Redesigning a nanobody against a MIP18 family-like protein

A tryptophan, its broad indole ring projecting from a helix, marks one side of the binding site on the target, a MIP18 family-like domain-containing protein from the Patescibacteria group. The binder is a 125-residue nanobody. Nothing here has been assayed: all structures and all effects on binding are a model's predictions.

Target sequence: MMTKQQVWDKLRKVIDPELKINIVDLGLVYKVTVGKKIHILMTLTSPGCPLAGMFEALVKHALKQLPRIDVDRDVQIELTFDPPWTSDMMSEAAKAELGF

Starting nanobody: DVQLVESGGGLVQPGGSLRLSCAASGRSFSTRAMGWFRQAPGKAREFVVAILGKHIIYDAVSLEGRFTISRDNAKNTVYLQINSLRPEDTAVYYCASITGAGYDADELLDYVRYWGQGTLVTVSS

Predicted starting complex, target first:
């Protein structure tokens, strides 16, 4: 049984290819629930982002590193824009890196 | 900037219920993560529950679901419903505006940007 922390640790390895900052520090991951399935509630920096499918693939790839996981069966990724992302959702380190 | 003002604390009997309110000022209330923390005398401030948008993003498992957060974006107000009160729930309860990444409950205290002044809840035996 994997823990929330193991999932968060893997998510921190997923890098936004444009911003070069991990998706957790960017504030894109709103909630992680670990039960029968891993449920990830996440967002994008804008609702019109054409790369939504890429982020799902990157997240699932990172989670394949967890023991005894079938990411297609065991992982549900939910995209939401409620609330819409704002730069205040970034960590202080990410804000400093991007000049906020 | 955000100003947070809690109200609704008071003296209650064990087994009772109480609803705390937190009036928030400032822009972007509807997009901010809001939470409740509490601090018992002589103890560290501890996390209770948090909400982002309409999503309850964390609740402390040790509180056994007795604490429920909600928000009313039209009134810029966050609520904490506390049920089945116990003497160990006696504490100053703080409303918090939470920002930053990593909404794991163990990390939330480090991401509080603004604190309210607190409201005292006393559960007398």

Numbering runs sequentially along each chain and follows no antibody scheme. At the outset, the nanobody's CDR1 loop rests on target Pro83, Pro84 and Thr86. CDR2 meets the strand residues Tyr30, Lys31 and Leu41, while CDR3 reaches the helical residues Trp8, Arg12, Val24, Met89 and Glu92. All substitutions are in the nanobody. Each mutant is built on and compared with the current lead, the best design so far.

Mutant 1 combines Ile56→Thr in CDR2 with Asp110→Asn in CDR3. Ile56 hydrogen-bonds through its backbone to target Lys31, and Asp110 has no stable contact. Given these substitutions, the model expects essentially unaltered binding, and the starting design remains the lead. Thr56 keeps the hydrogen bond, which needs no particular side chain, and Asn110 stays clear of the target.

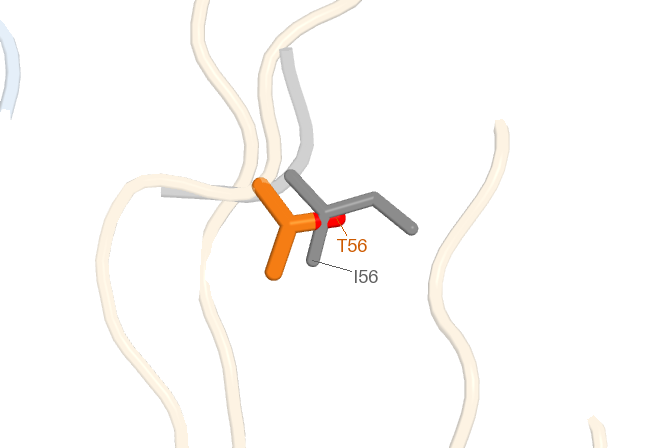
Ile56→Thr, with the old side chain gray and the new one orange; target residues, blue in the close-ups, are too distant to appear here. Here and below, any dashes link polar atoms that lie close in one sampled model; the text follows the consensus of the predictions, so the two can differ.

Mutant 2 carries Tyr103→Glu, replacing a CDR3 ring that grazes target Trp8. The predicted outcome is a less stable complex, and the substitution is dropped. No reliable binding arrangement emerges. A carboxylate may be poorly suited to the largely nonpolar surface around the tryptophan, or the tyrosine may support its own loop.

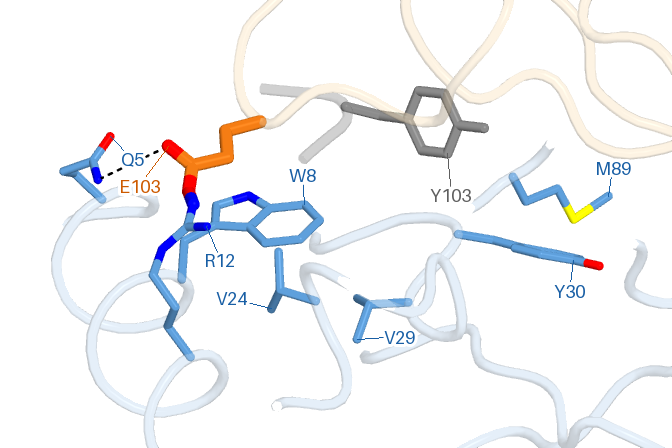
Tyr103→Glu, with target residues including Trp8, Arg12 and Val24.

Mutant 3 alters CDR2 with Gly53→Ile and Tyr58→Ala. Gly53 lies just against target Pro83, and Tyr58 brushes Lys4 and Trp8. Predicted binding deteriorates, so the lead stands. The model cannot place this mutant with confidence. Isoleucine may crowd the proline, or alanine may leave a gap where the ring was; the pair does not separate these possibilities.

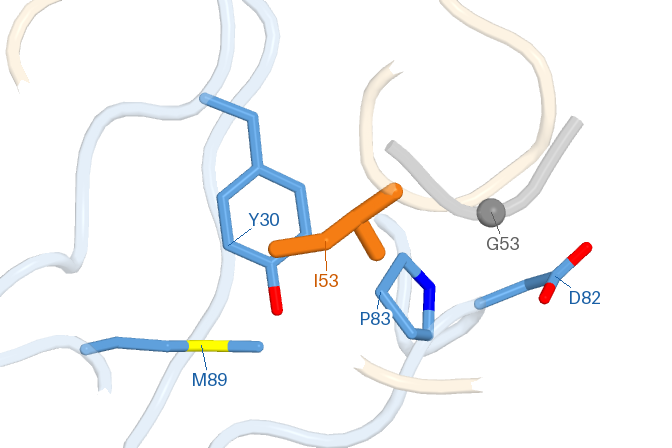
Gly53→Ile, overlaid on the earlier design's pose beside target Tyr30, Asp82, Pro83 and Met89.

Mutant 4 introduces Gly100→Arg and Ala101→Pro in CDR3. The glycine skims target Asp88, Met89 and Met90; the alanine packs against Val24 and shares a backbone hydrogen bond with Met89. With both introduced, predicted affinity rises, and this mutant becomes the current lead. Arg100 lies along target Met89, Met90 and Ser91, hydrogen-bonds to the Val24 backbone and forms a salt bridge with Asp25. Pro101 settles against Gly27, Tyr30 and Met89. In CDR2, Lys54 gains contact with target Asp82, and His55 packs against and hydrogen-bonds to Thr80. Arginine plausibly fills unused space while proline stiffens the loop, although their contributions cannot be separated here.

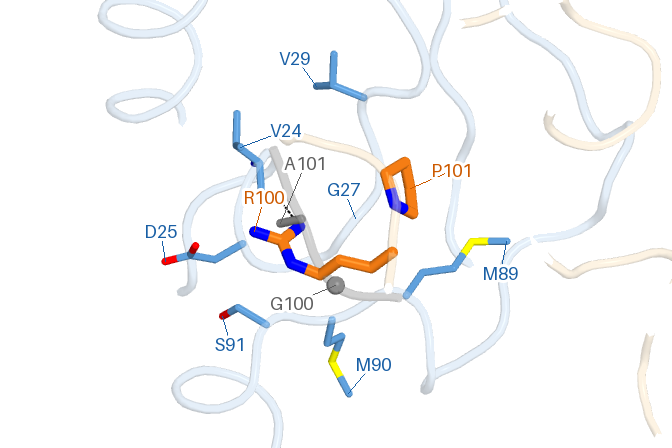
Gly100→Arg and Ala101→Pro, with target Val24, Asp25, Gly27 and Met89 to Ser91.

Mutant 5 pairs Ser30→Thr in CDR1 with Arg100→His. Ser30 lightly touches target Pro83, while Arg100 bridges Val24, Asp25 and the Met89 segment. Given this pair, the model expects diminished binding, and neither is kept. Thr30 makes no lasting contact. His100 hydrogen-bonds to the backbone of target Met89 and Ser91, but the Val24 bond and the salt bridge disappear, as does the bond from binder His55 to target Thr80. Histidine is probably too short and too weakly charged to replace arginine.

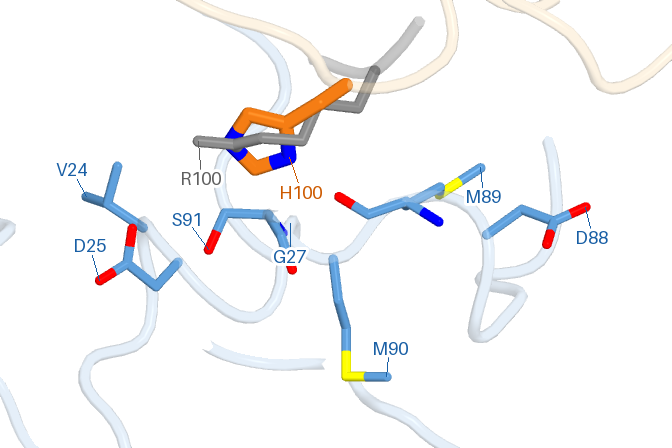
Arg100→His, with target Val24, Asp25, Met89 and Ser91 among the neighbors.

Mutant 6 carries Thr31→Leu in CDR1 and Gly102→Arg in CDR3. Thr31 rests on target Pro83, Pro84 and Thr86, and Gly102 sits near Trp8, Arg12, Val24 and Val29. The substitutions are predicted to destabilize the complex severely and are discarded. No dependable pose is found. An arginine at 102 would bring bulk into a confined spot and positive charge near target Arg12, though the larger leucine could also be responsible.

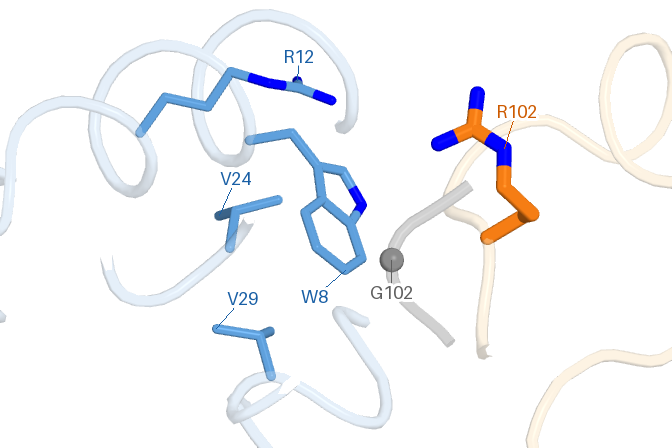
Gly102→Arg amid target Trp8, Arg12, Val24 and Val29.

Mutant 7 makes two CDR3 substitutions, Arg100→Lys and Arg113→His. Arg100 holds target Val24 and Asp25, whereas Arg113 lies near the like-charged Lys95. Predicted binding holds steady, and the lead is unchanged. Lys100 preserves the Val24 backbone bond and packs against Asp25 without a salt bridge. His113 leaves the interface, and binder Tyr103 and Glu107 engage target Trp8 and Arg12, respectively. A long, positive side chain seems sufficient at 100, although the other changes may mask a cost.

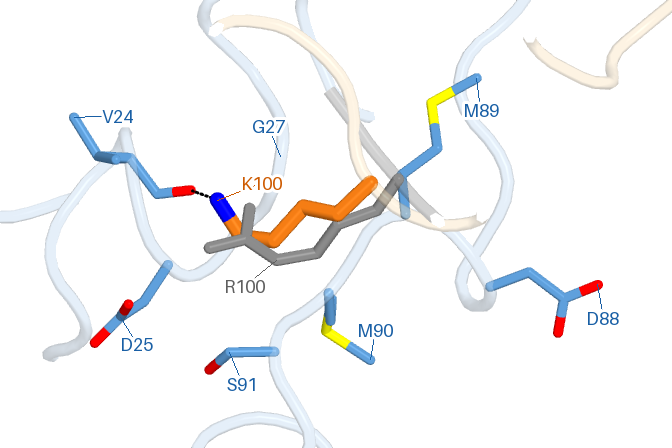
Arg100→Lys, with target Val24, Asp25 and Met89 to Ser91.

Mutant 8 combines Ile56→Thr, at the backbone link to target Lys31, with Arg100→Gly, which removes the side chain reaching Val24 and Asp25. With these introduced, computed affinity falls, and the lead is retained. Thr56 keeps its bond, but Gly100 only grazes target Asp88 and Met89. CDR2 loses contacts with target Thr80 and Asp82, though binder Glu107 pairs with Arg12. Since Thr56 was tolerated in mutant 1, the missing arginine is the likelier cause.

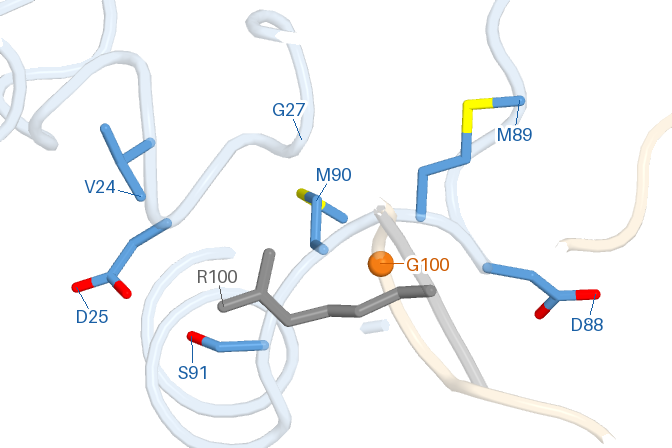
Arg100→Gly, with target Val24, Asp25, Asp88 and Met89 nearby.

Mutant 9 carries Leu52→Gly and Ile57→Gly in CDR2. Leu52 packs between target Tyr30 and Pro83, and Ile57 brushes Tyr30 and Lys31. Given the two glycines, the model expects greatly diminished binding, and they are not adopted. The complex has no well-defined pose. Removing both side chains probably sacrifices nonpolar packing and makes the loop more flexible.

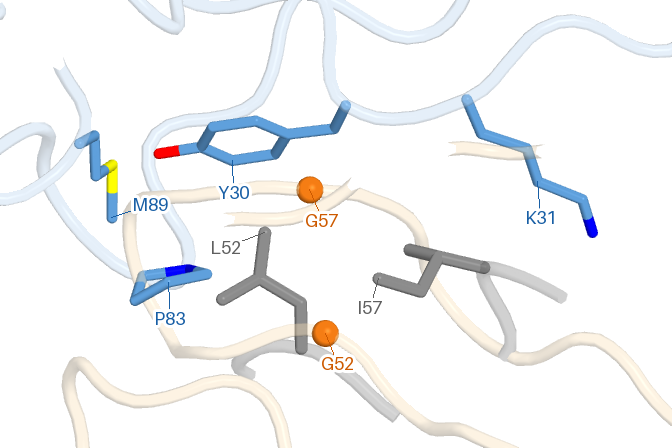
Leu52→Gly and Ile57→Gly, superimposed on the earlier design's pose with target Tyr30, Lys31, Pro83 and Met89.

Mutant 10 introduces Pro101→Ile and Arg113→Met. The proline contacts target Gly27, Tyr30 and Met89, and the arginine neighbors Lys95. The complex is predicted to be about as stable as before, so the lead stays. Ile101 only skims Tyr30, and Met113 has no steady partner. Binder Arg100 trades its salt bridge for a hydrogen bond to the target Met89 backbone, while Tyr103 gains packing against target Gln5 and Trp8. Gains and losses may cancel, suggesting that proline is not indispensable.

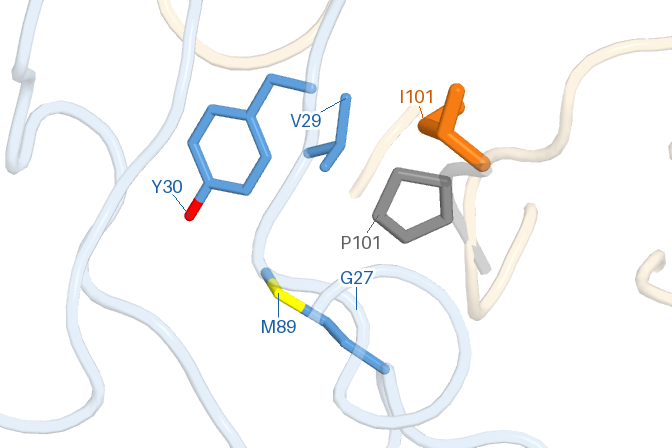
Pro101→Ile beside target Gly27, Val29, Tyr30 and Met89.

Mutant 11 has the single substitution Thr99→Gln, at a CDR3 position in marginal contact with target Asp88. Predicted binding improves, and Gln99 is carried forward in a new lead. The glutamine touches Asp88 just as lightly, so the contacts do not explain the gain.

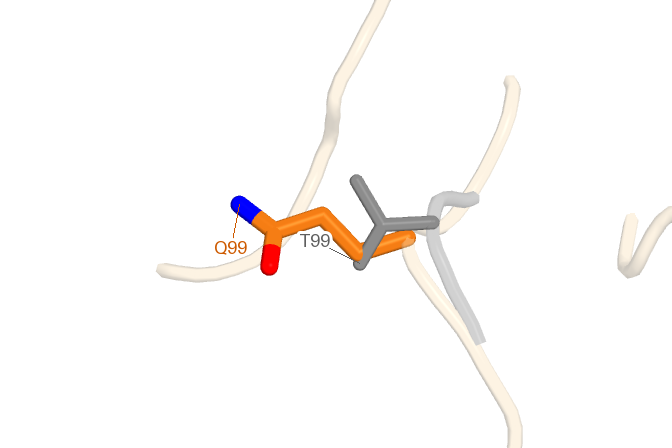
Thr99→Gln, with no target residue near enough to draw.

Mutant 12 carries Arg100→Ser alone, shortening the side chain that spans target Val24, Asp25 and Met89 to Ser91. With serine introduced, predicted affinity falls sharply, and arginine is retained. Ser100 hydrogen-bonds to the Met89 backbone but loses the arginine's other contacts. Binder His55 also lets go of target Thr80, and a new salt bridge from Glu107 to target Arg12 does not compensate. This isolates the importance of position 100, which appears to help seat CDR2 as well.

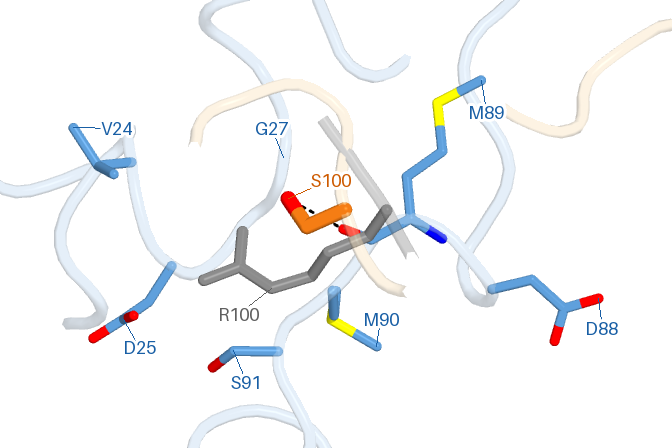
Arg100→Ser, with target Val24, Asp25 and Met89 to Ser91.

Mutant 13 combines Ser30→Lys, Lys54→Phe and Arg100→Tyr, one in each CDR. Ser30 and Lys54 lightly touch target Pro83 and Asp82, respectively, and Arg100 grips Val24 and Asp25. Given all three, the model expects much weaker binding, and none is kept. It finds no convincing arrangement. Losing arginine could be enough, judging by mutant 12, but the other substitutions may contribute.

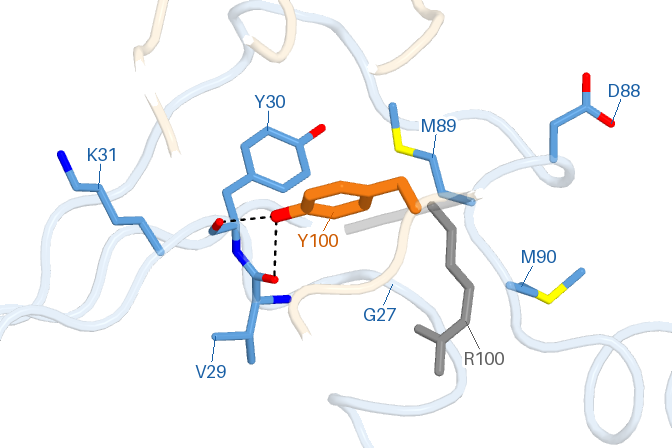
Arg100→Tyr, with target residues including Gly27, Tyr30 and Met89.

Mutant 14 carries Ala33→Val in CDR1, together with Ile56→Val and Asp110→Asn. Only Ile56 has a steady contact, its backbone bond to target Lys31. The predicted outcome is a more stable complex, and all three enter the lead. Val56 keeps that bond, and the other two remain off the interface. An effect within the nanobody is possible, but the contacts single out no cause.

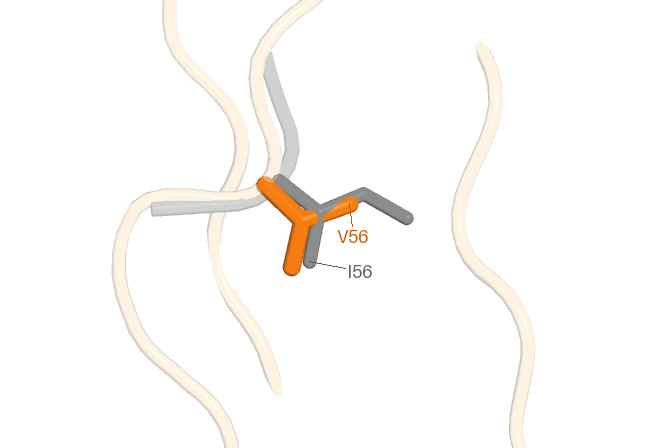
Ile56→Val, with no target residue within drawing range.

Mutant 15 introduces Arg100→Met and Asp104→Trp in CDR3. In the current lead, Arg100 bonds to the target Val24 backbone and lies along Met89 to Ser91, while Asp104 grazes Gln5 and Trp8. Predicted binding deteriorates greatly, and the pair is rejected. Trp104 packs against both its neighbors and hydrogen-bonds to Gln5. Met100, however, shifts to target Gly27, Tyr30 and Met89, and binder Pro101 loses its hold on the latter two. Methionine has length but no charged, hydrogen-donating tip, which may explain the shift; the tryptophan could also distort the loop.

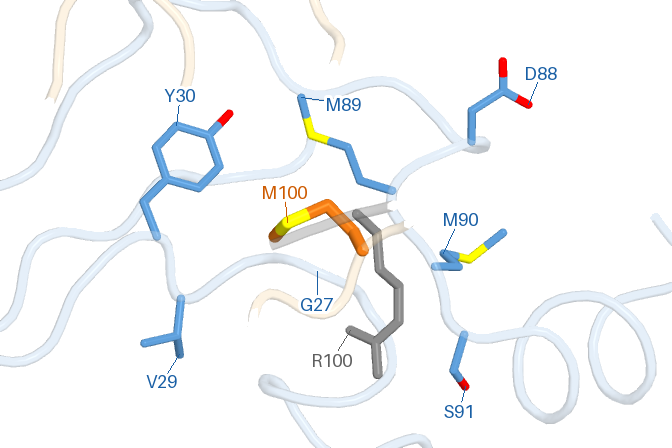
Arg100→Met, with target Gly27, Tyr30 and Met89 among the residues shown.

Mutant 16 pairs Ser28→Gly in CDR1 with Ala105→Glu in CDR3. Neither original residue contacts the target consistently. With these introduced, predicted affinity rises, and both are carried forward. Gly28 remains out of contact, and Glu105 just reaches target Lys4. Charge attraction may help, but so light a contact is weak evidence, and the glycine might instead ease its loop's conformation.

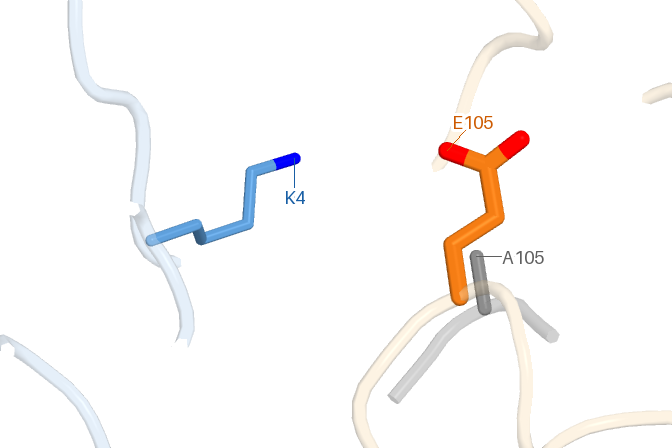
Ala105→Glu near target Lys4.

Mutant 17 carries Val56→Trp, at the CDR2 residue whose backbone bonds to target Lys31. Given tryptophan, the model expects diminished binding, so valine stays. Trp56 loses that bond, packs against target Leu41 and Thr80, and hydrogen-bonds to the Asp82 backbone. Binder His55 loses its contacts with Leu41 and Thr80, while Tyr58 gains some with target Tyr30 and Lys31. The large ring apparently displaces a well-placed neighbor, which the smaller isoleucine, threonine and valine leave undisturbed.

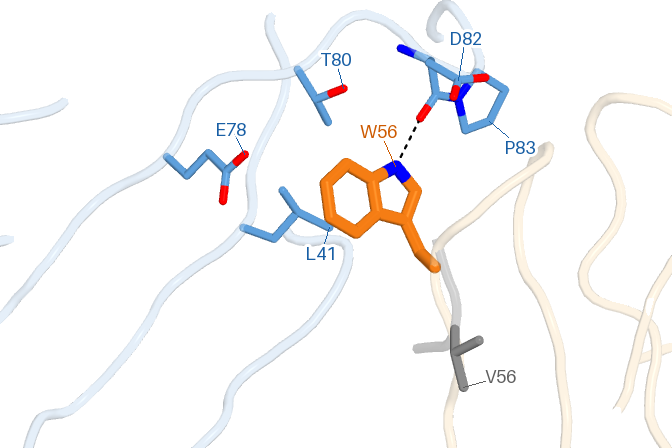
Val56→Trp, with target Leu41, Thr80 and Asp82 among the neighbors.

Mutant 18 combines Leu52→Phe with Glu105→Asp. Leu52 packs against target Tyr30 and Pro83, and Glu105 lightly touches Lys4. The pair is predicted to destabilize the complex and is not kept. Phe52 extends to target Met89, and Asp105 forms a salt bridge with Lys4. However, binder Arg100 loses its Asp25 salt bridge and Met90 packing, and Thr31 leaves target Thr86. The larger ring may nudge the loops out of position, though neither substitution is tested alone.

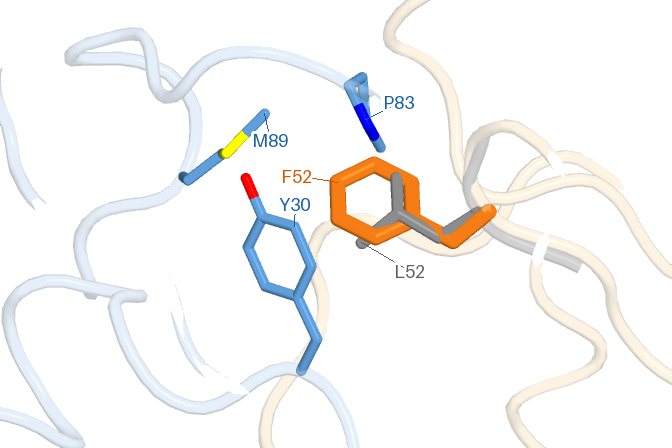
Leu52→Phe beside target Tyr30, Pro83 and Met89.

The best design overall is mutant 16, which has a confidently modelled interface and is predicted to bind far better than the starting nanobody. It carries Ser28→Gly, Ala33→Val, Ile56→Val, Thr99→Gln, Gly100→Arg, Ala101→Pro, Ala105→Glu and Asp110→Asn.

Final sequence: DVQLVESGGGLVQPGGSLRLSCAASGRGFSTRVMGWFRQAPGKAREFVVAILGKHVIYDAVSLEGRFTISRDNAKNTVYLQINSLRPEDTAVYYCASIQRPGYDEDELLNYVRYWGQGTLVTVSS

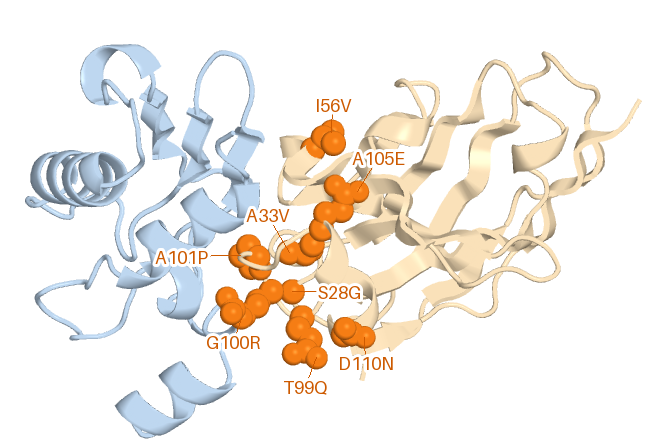
The final complex, with the target pale blue, the binder pale orange and side chains that differ from the start as orange spheres.

Above all, the predictions favor a long, positively charged side chain at binder position 100, able to lie along target Met89 to Ser91 and hydrogen-bond to the Val24 backbone beside Asp25. Arginine serves, and lysine appears tolerated. Proline at 101 fits against target Gly27, Tyr30 and Met89, with isoleucine a possible alternative, and binder Asp104 contacts Trp8.

In the other loops, they favor a mid-sized aliphatic residue at 52 against target Tyr30 and Pro83, histidine at 55 against Leu41, Thr80 and Asp82, and a compact residue at 56 whose backbone bonds to Lys31. Binder Thr31, Lys54 and Ile57 complete the interface at target Pro83 and Thr86, Asp82, and Lys31, respectively. Gln99 is favored for reasons the contacts do not reveal.

The predictions disfavor short or uncharged residues at 100, glutamate at 103 and tryptophan at 56. On the less certain evidence of combined substitutions, they also argue against enlarging Thr31, Leu52, Gly53 or Gly102, or stripping the side chains from 52 and 57. A new contact is of little predicted value when it displaces those that already seat the loops.